# Designing a minibinder against a phosphohistidine phosphatase

The target is a phosphohistidine phosphatase from Propionibacteriaceae.

Target sequence: MDQRPSGTSANQHVLYLMRHAKAEELHPGDADHTRELTERGRGQARAVGEWLEQTGEQIDRVLCSEAARARQTLEDLGIDAPAEYRWELYNSGADRILDQLRKVDEDVRTVLVVAHAPGIPALTWDLVEPISSDQGARATIAHHFPAATIVRLEFSGTWQDLESARLTHARVD

Starting binder: MTLTRDELIEVIATAVKKATAQSVAMDFIPPPGSGIEWTADQISDFAEVLRFLLDEELEKALA

Predicted structure:
């Protein structure tokens, strides 16, 4: 039967939040959303993909910013998951990202968001339950959330009512 | 709605101040007075925070 990893309980949702990988500087005359990943950035995204593969969890839905650098990050993760590209995630703060998460269908268990600083780091800190969370993961991202950082959070309850979660894992490149 | 030149300068100045504070709090750049030069990655991270805050301050000013 199903070979999927068993890391998520039946009544929990899992949320991955990821800051896109390292991008090129803006070229004069180009729009910011067209900036692409550097070659180093593509390598960063591939490494996160390998890390995700090691968790053994299936991603059920991706919410990805429309910016080229976010799309390319997702491409290089190499995961097999349905993706929705949202302008609402481009250059947005924590509140807008949370609004998008609260609209996810309740039968979706595991979501990955690929978006930008400062929104992704800010939302991570807004959600983290300080006592129930893994203290090593908290320390890893306490004051350090560079490009290609990814965190794993889990919570009980609905996406619609999401306001706090347990940080379980964090990876800084 | 339009901004005067002076209003736009104030929006930019405010956004720079906020981006500096937020970037230091997030450890994206070294604290003021540290004497540490910014790396290229830190400049890029600061620029991303600044772009977000400038857009936010412009929305407030044009509302």
């Amino acid at each position: 039967m199903d070979q999927r990893p068993s890391g998520t309980s039946a009544n929990q949702h899992v949320l991955y939040l990821m800051r896109h990988a390292k991008a090129e500087e803006l070229h004069p005359g180009d729009a910011d959303h067209t900036r692409e990943l550097t070659e180093r950035g593509r390598g960063q995204a591939r490494a996160v993909g390998e890390w995700l593969e090691q968790t053994g969890e299936q991603i059920d839905r991706v919410l990805c910013s429309e910016a080229a650098r976010a799309r390319q990050t997702l491409e290089d993760l190499g995961i097999d998951a349905p993706a929705e590209y949202r302008w609402e995630l481009y250059n947005s703060g924590a509140d807008r990202i949370l609004d998008q998460l609260r609209k996810v269908d309740e039968d979706v268990r595991t979501v990955l968001v690929v978006a930008h600083a400062p929104g992704i780091p800010a939302l991570t800190w807004d959600l983290v339950e300080p006592i129930s969370s893994d203290q090593g993961a908290r320390a890893t991202i306490a004051h350090h959330f560079p490009a290609a950082t990814i965190v794993r959070l889990e919570f009980s309850g609905t996406w619609q009512d999401l306001e706090s979660a347990r940080l379980t894992h964090a990876r800084v490149d | 709605m339009t901004l005067t030149r002076d209003e736009l300068i104030e929006v930019i100045a405010t956004a720079v101040k906020k981006a500096t504070a937020q970037s230091v709090a997030m450890d994206f750049i070294p604290p003021p007075g540290s004497g540490i030069e910014w790396t290229a990655d830190q400049i890029s991270d600061f620029a991303e925070v600044l772009r977000f805050l400038l857009d936010e301050e412009l929305e407030k000013a044009l509302a």

All structures and binding changes described here are computed predictions, unconfirmed by measurement.

## The binder's helices and connecting loop

The first mutant combines Q22→L and F28→G. Binder Q22, in helix 1, rests against target P118, while F28, in the loop, lies against target R19, A117 and F145. Our model estimates that the pair leaves binding about the same. L22 keeps the P118 contact. The ring's packing disappears, but backbone hydrogen bonds link G28 to target H143 and binder M26 to target H144 and F145, and binder D27 trades H143 for a salt bridge with R19. These bonds may offset the lost ring. The starting design remains the template, the design on which the next mutant is built.

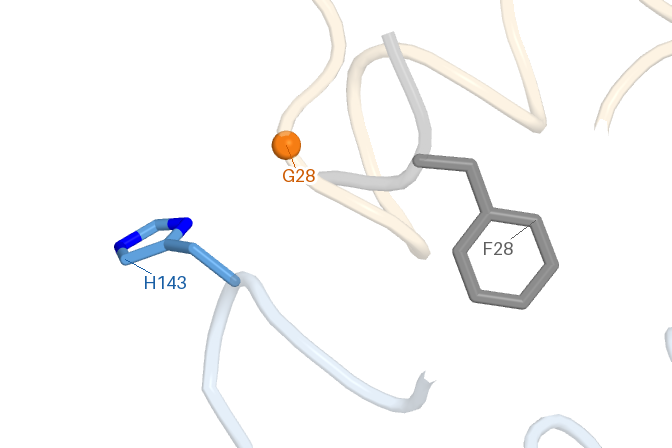
F28→G near target H143, with the old binder laid onto the new pose, the old side chain in gray, the new in orange and target residues in blue. Dashes in these pictures mark polar contacts in a single prediction; the text counts only contacts that most of the models share.

Next, helix 2 receives Q42→E and S44→E. Q42 has no stable target contact, and S44 only grazes target E25. With these edits, predicted affinity holds steady. E42 makes no lasting contact either, while E44 forms a salt bridge with target R35 but presses against the like-charged E25, so attraction and repulsion may cancel. Neither edit is kept.

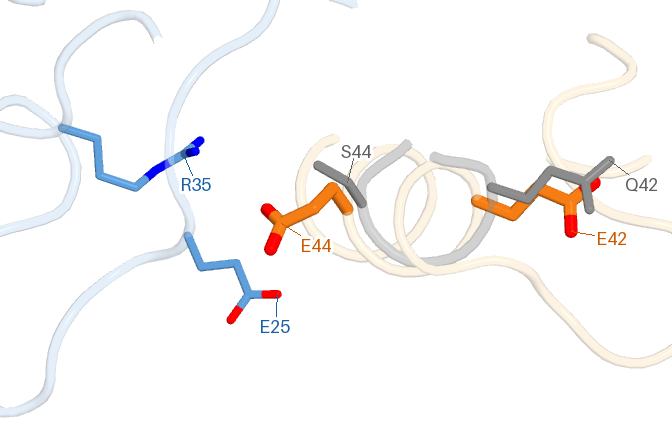
S44→E and Q42→E, shown with target E25 and R35.

Q22→W and D27→S alter residues that lean on target P118 and H143, respectively. When binding is modelled for this mutant, the result is a gain over the template. W22 spans target P118 and P121, both of which binder M26 gives up, and S27 stays against H143. Binder S44 also gains hydrogen bonds to target K22 and E25. Aromatic rings stack well on prolines, making the tryptophan a plausible contributor, though its effect is not isolated. Both edits enter the template.

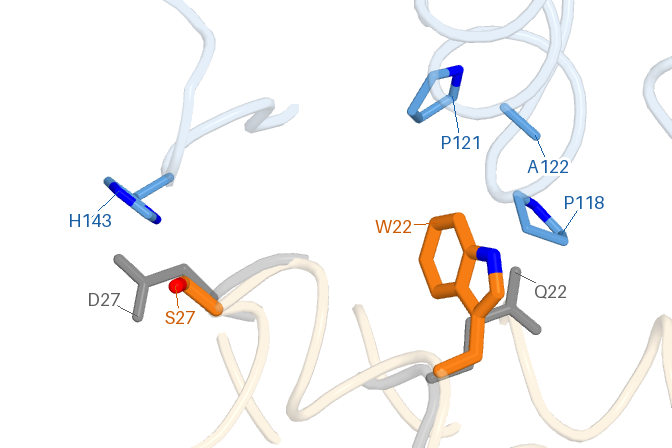
Q22→W and D27→S, shown with target P118, P121, A122 and H143.

## Around target K22, D32 and N91

S44→D replaces that hydrogen-bonding serine, and R51→N replaces a helix 2 arginine that forms a salt bridge with target D32. Should both be made, recognition of the target is expected to continue essentially unaltered. D44 pairs with the charge of target K22, and N51 hydrogen-bonds to target N91. Each position seems to exchange one polar interaction for another, and the template stays as it is.

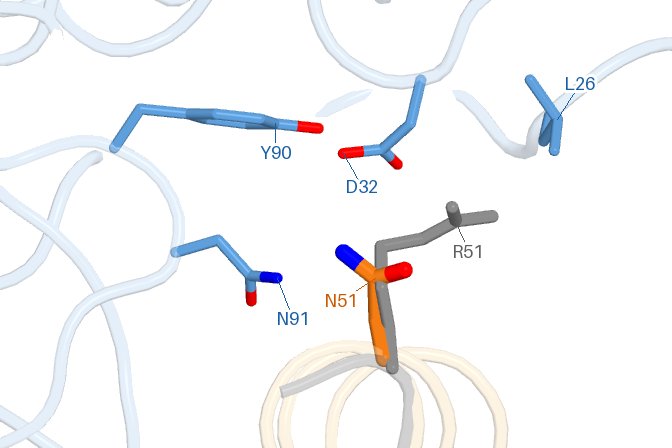
R51→N, shown with target L26, D32, Y90 and N91.

D41→E lengthens an acid that bridges to target K22 and R40, while F52→G removes a ring seated on target N91, S92, G93 and P118. For this pair, the model expects binding to fall sharply. The mutant cannot be placed reliably on the target, so its contacts are unknown. Losing the ring's broad contact is a likely cause, and glycine can also loosen a helix, but D41→E may share the blame. Both are dropped.

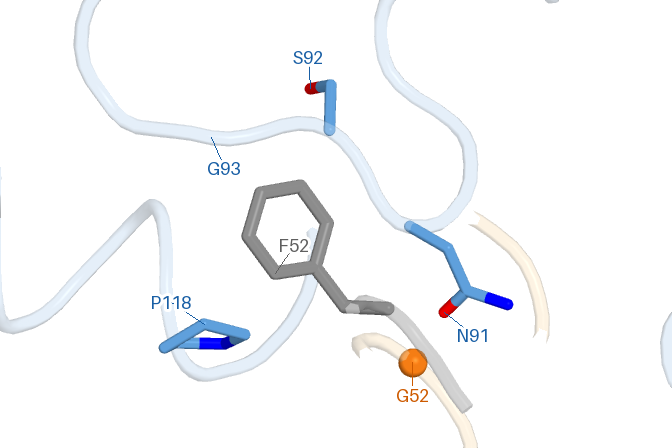
F52→G, shown with target N91, S92, G93 and P118.

M26→K comes with R51→E. In the template, M26 ends helix 1 against target W125, and R51 pairs with target D32. The combination appears highly detrimental to predicted binding, and no dependable complex emerges. Reversing the charge at position 51 probably turns attraction to D32 into repulsion, although the lysine's share cannot be separated here. The template is unchanged.

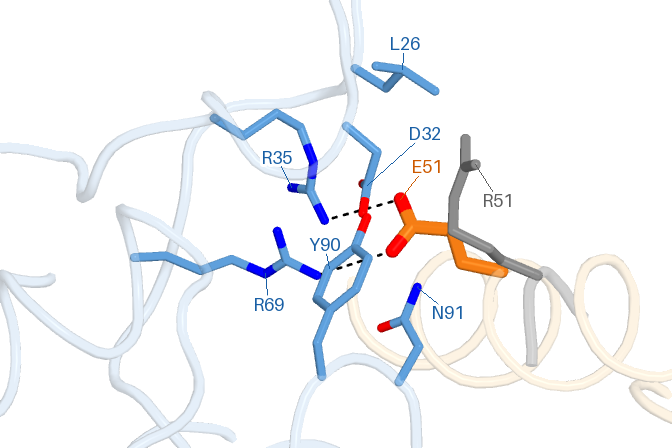
R51→E, shown with target L26, D32, R35, R69, Y90 and N91.

F28→Y and R51→Y substitute tyrosines for the ring on target R19, A117 and F145 and the arginine on target D32. Our model estimates that they diminish binding. Y28 retains only F145, Y51 lies against D32 and target N91 without a salt bridge, and binder S44 loses both its hydrogen bonds. The added hydroxyl may fit poorly at position 28, or the missing charge may matter at 51. Neither edit is carried forward.

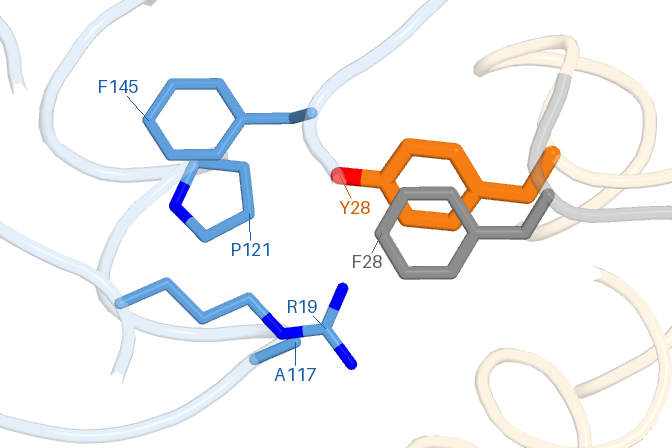
F28→Y, shown with target R19, A117, P121 and F145.

A21→R changes a helix 1 residue with no regular target partner, while R51→N again replaces the partner of target D32. Through these edits, the binder's computed affinity falls. R21 finds no partner, and N51 merely brushes D32 and target N91. Binder A25 gains a backbone hydrogen bond to target H143, but binder S44 loses its bond to target E25. The salt bridge may have gone without adequate replacement this time, though an indirect effect of R21 is possible. The mutant is set aside.

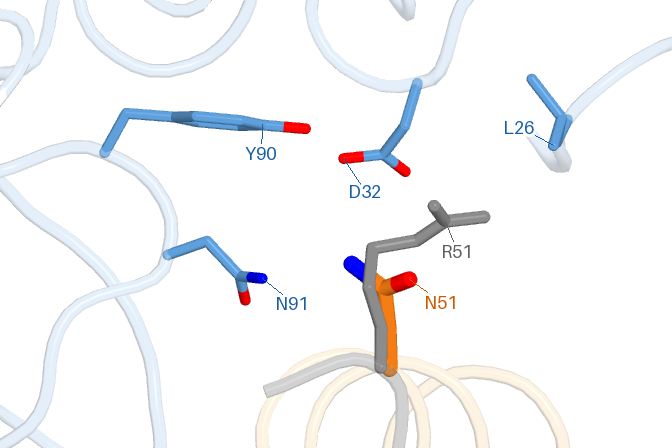
R51→N in this mutant, shown with target L26, D32, Y90 and N91.

## Where helix 1 meets the loop

M26→N and S27→G shorten side chains that contact target W125 and H143, respectively. Modelled binding for this mutant shows a gain over the template. N26 stays against W125, and G27 hardly reaches H143. Meanwhile, binder W22 extends its contact to W125, and binder A25 gains a backbone hydrogen bond to H143. Glycine's flexibility may help the helix end settle against the target, but either edit could be responsible. This mutant becomes the template.

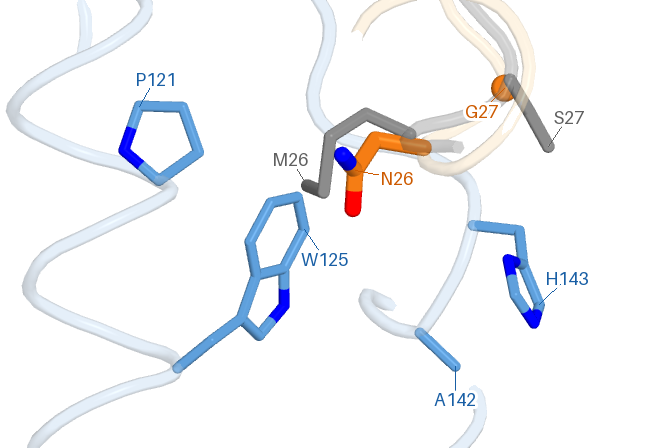
M26→N and S27→G, shown with target P121, W125, A142 and H143.

N26→K and R51→N change the residues touching target W125 and D32. If both are made, recognition is predicted to stay much the same. K26 still lies along W125, and N51 hydrogen-bonds to target N91, perhaps compensating for the salt bridge. Lysine is tolerated here, which points toward R51→E as the main problem in the earlier lysine mutant, although the templates differ. Neither edit is adopted.

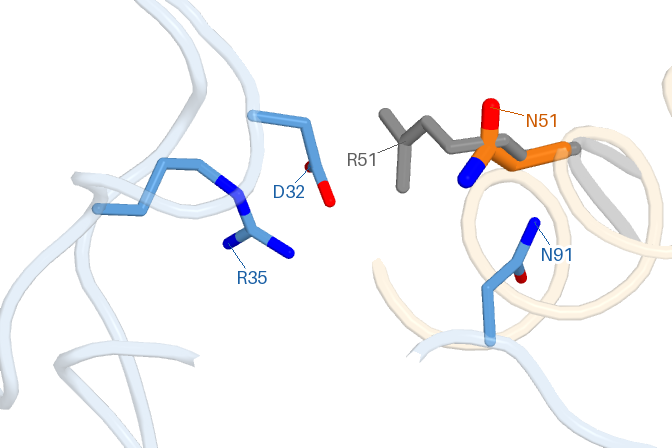
R51→N, shown with target D32, R35 and N91.

N26→I alone replaces the asparagine beside target W125. For this edit, the model expects binding to fall steeply. I26 contacts target P121 instead, binder W22 also loses W125, and binder S44 loses its bond to target E25. Isoleucine branches right next to the backbone, unlike methionine, asparagine or lysine, and that shape may disturb the end of the helix. The template keeps N26.

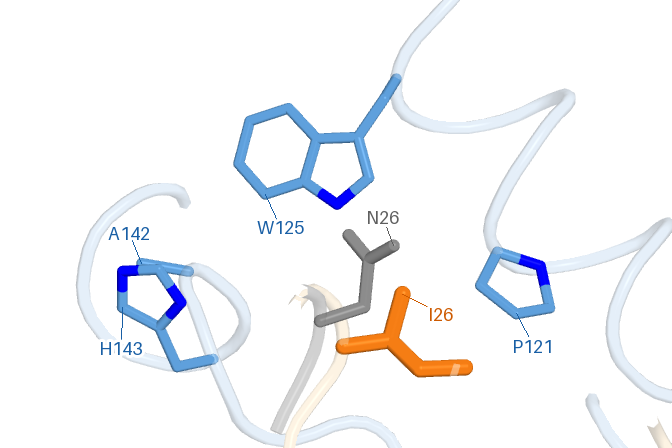
N26→I, shown with target P121, W125, A142 and H143.

F28→W enlarges the ring that now sits on target A117 and F145, and R51→D reverses the charge paired with target D32. In the prediction, the two appear severely detrimental to binding. W28 adds target P121, but binder W22 and N26 lose target W125, and binder A25 loses its bond to target H143. D51 sits close to the like-charged D32. Crowding and repulsion are both plausible causes, and both edits are discarded.

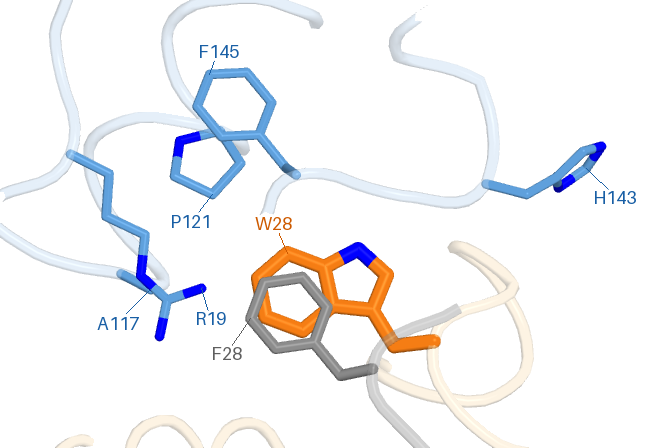
F28→W, shown with target R19, A117, P121, H143 and F145.

## Along helix 2

A40→D changes a residue that only skims target K22. Our model estimates that this edit boosts binding. D40 also just skims K22, so the contacts do not explain the gain. Longer-range attraction to the target's basic residues could contribute, as could the stabilizing effect of an acid near the start of a helix. D40 joins the template.

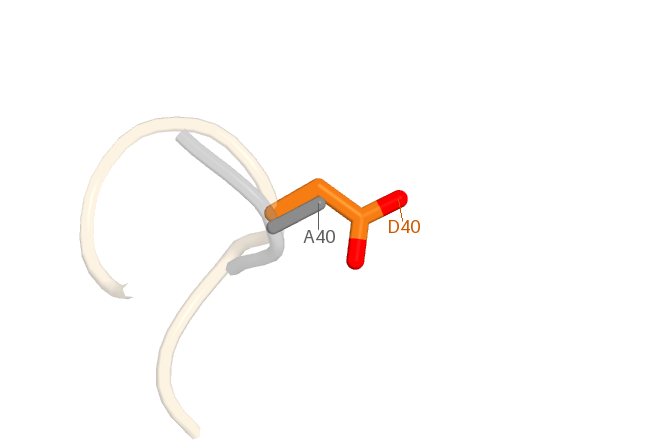
A40→D, with no target residue near enough to be drawn.

D45→E and D55→R replace an acid that bridges to target R19 and another that lightly touches target N91. With the binder modified this way, its predicted affinity drops greatly, and there is no trustworthy structure to inspect. The salt bridge may need aspartate's shorter reach, or arginine may be unsuitable at position 55. The template stands.

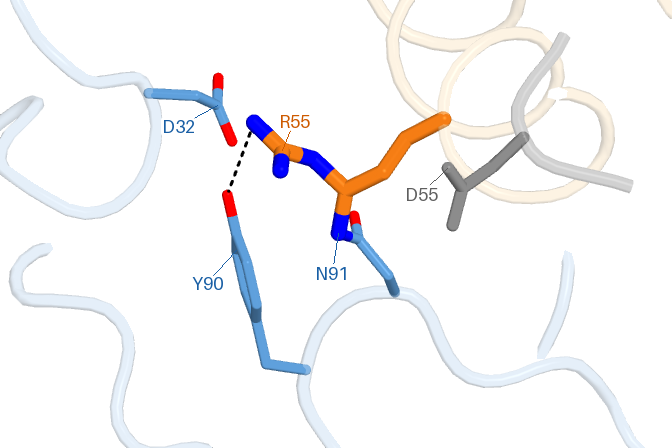
D55→R, shown with target D32, Y90 and N91.

Another mutant pairs D45→E with V49→L, lengthening both the partner of target R19 and a valine in marginal contact with target P118. The computed result is a large loss of binding relative to the template, again with an uncertain placement. The edit shared with the previous mutant suggests that position 45 is sensitive to length, although D45→E is never tested alone. Neither edit is retained.

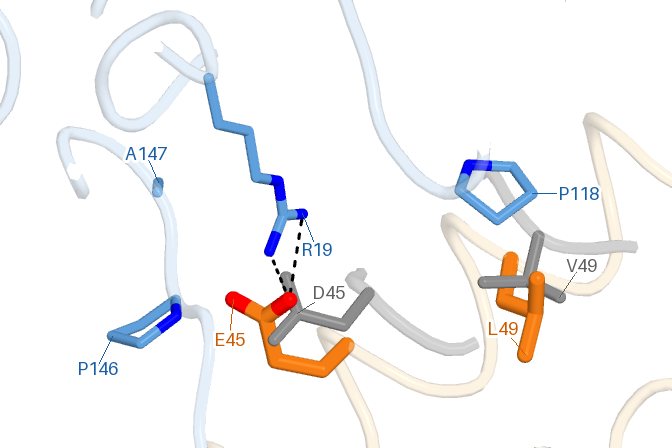
D45→E and V49→L, shown with target R19, P118, P146 and A147.

## The surface around target P118, P121 and W125

N26→M is combined with L53→Y. In the current template, N26 makes only glancing contact with target H143 and H144, and L53 has no consistent target contact. Should these edits be made, recognition is expected to improve. M26 lies against target P121 and W125, and binder F28 regains target R19. A flexible, nonpolar side chain plausibly suits the proline and tryptophan rings. Y53 finds no steady partner but could contribute through the binder's fold. Both edits pass into the template.

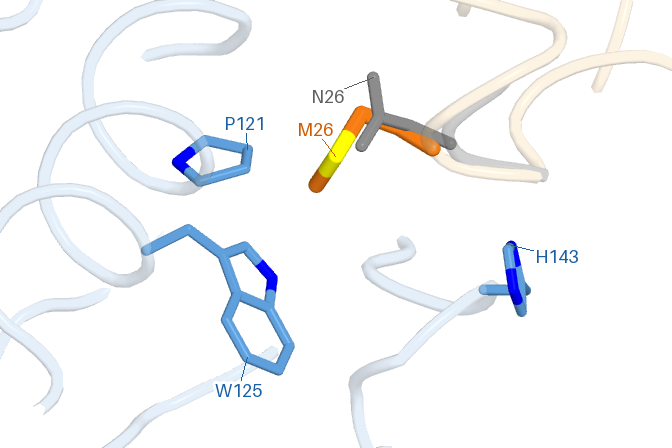
N26→M, shown with target P121, W125 and H143.

M26→Q and S44→K replace the methionine on target P121 and W125 and the serine bonded to target K22 and E25. For this mutant, the model expects binding to fall. Q26 touches its neighbours only faintly. K44 forms a salt bridge with E25 but approaches the positive K22. Binder D41 loses its bridge to target R40, while binder E48 gains one to target R35. Looser packing and repulsion may outweigh the new bridges, and the edits are left out.

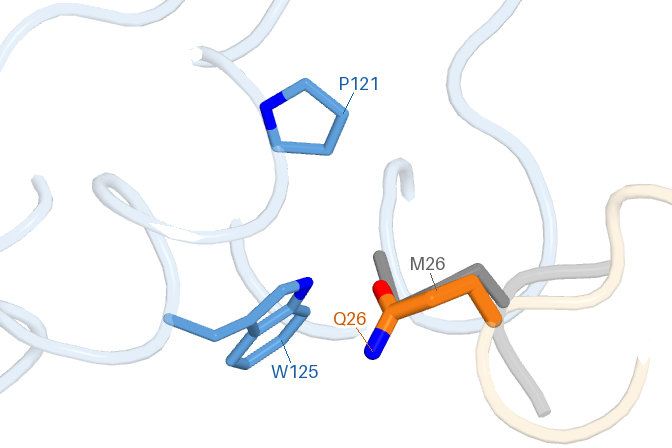
M26→Q, shown with target P121 and W125.

F52→R alone replaces the ring covering target N91, S92, G93 and P118. It appears strongly detrimental to modelled binding. R52 hydrogen-bonds to N91 and keeps three of the four packing partners, but loses G93, and binder S44 loses its bond to target K22. This patch seems to need a flat, nonpolar ring more than extra hydrogen bonds. F52 stays.

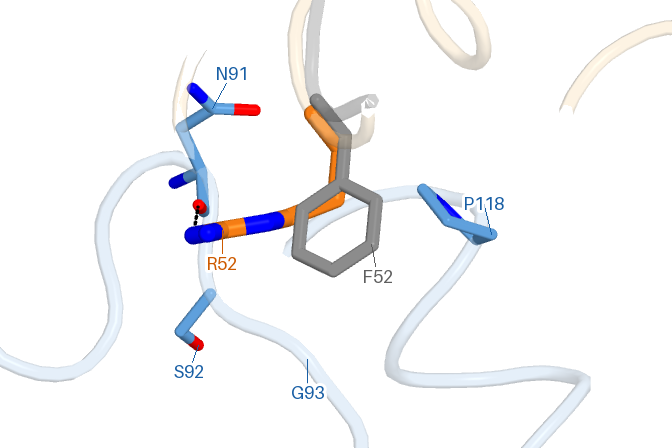
F52→R, shown with target N91, S92, G93 and P118.

## The interface as a whole

The best design carries Q22→W, D27→G, A40→D and L53→Y, with position 26 back at methionine. It is predicted to bind far better than the start, and its interface is modelled with confidence.

Final binder: MTLTRDELIEVIATAVKKATAWSVAMGFIPPPGSGIEWTDDQISDFAEVLRFYLDEELEKALA

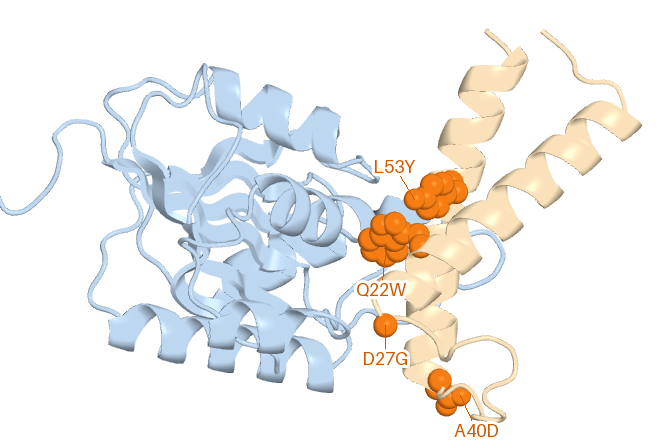
The final complex, with the target in pale blue, the binder in pale orange and side chains that differ from the start as orange spheres.

The predictions favor aromatic and flexible nonpolar side chains over one part of the site. Binder W22 covers target P118 and P121, binder M26 meets P121 and W125, and binder F52 covers target N91 to G93 and P118. Binder F28 rests on target R19, A117 and F145, though backbone bonds may substitute for it. The favored helix end has glycine at 27 and a backbone hydrogen bond from A25 to target H143.

Along helix 2, they favor complementary charges and hydrogen bonds: binder D41 with target K22 and R40, binder D45 with R19, binder E48 with R19 and H20, binder S44 with K22 and E25, and binder R51 with D32. Aspartate at binder position 40 helps despite little direct contact.

The clearest edits to avoid are isoleucine at 26 and arginine at 52, each predicted to be very costly alone. Paired edits also argue, less directly, against glycine at 52, an acid at 51, glutamate at 45, lysine at 44 and aromatics larger than phenylalanine at 28.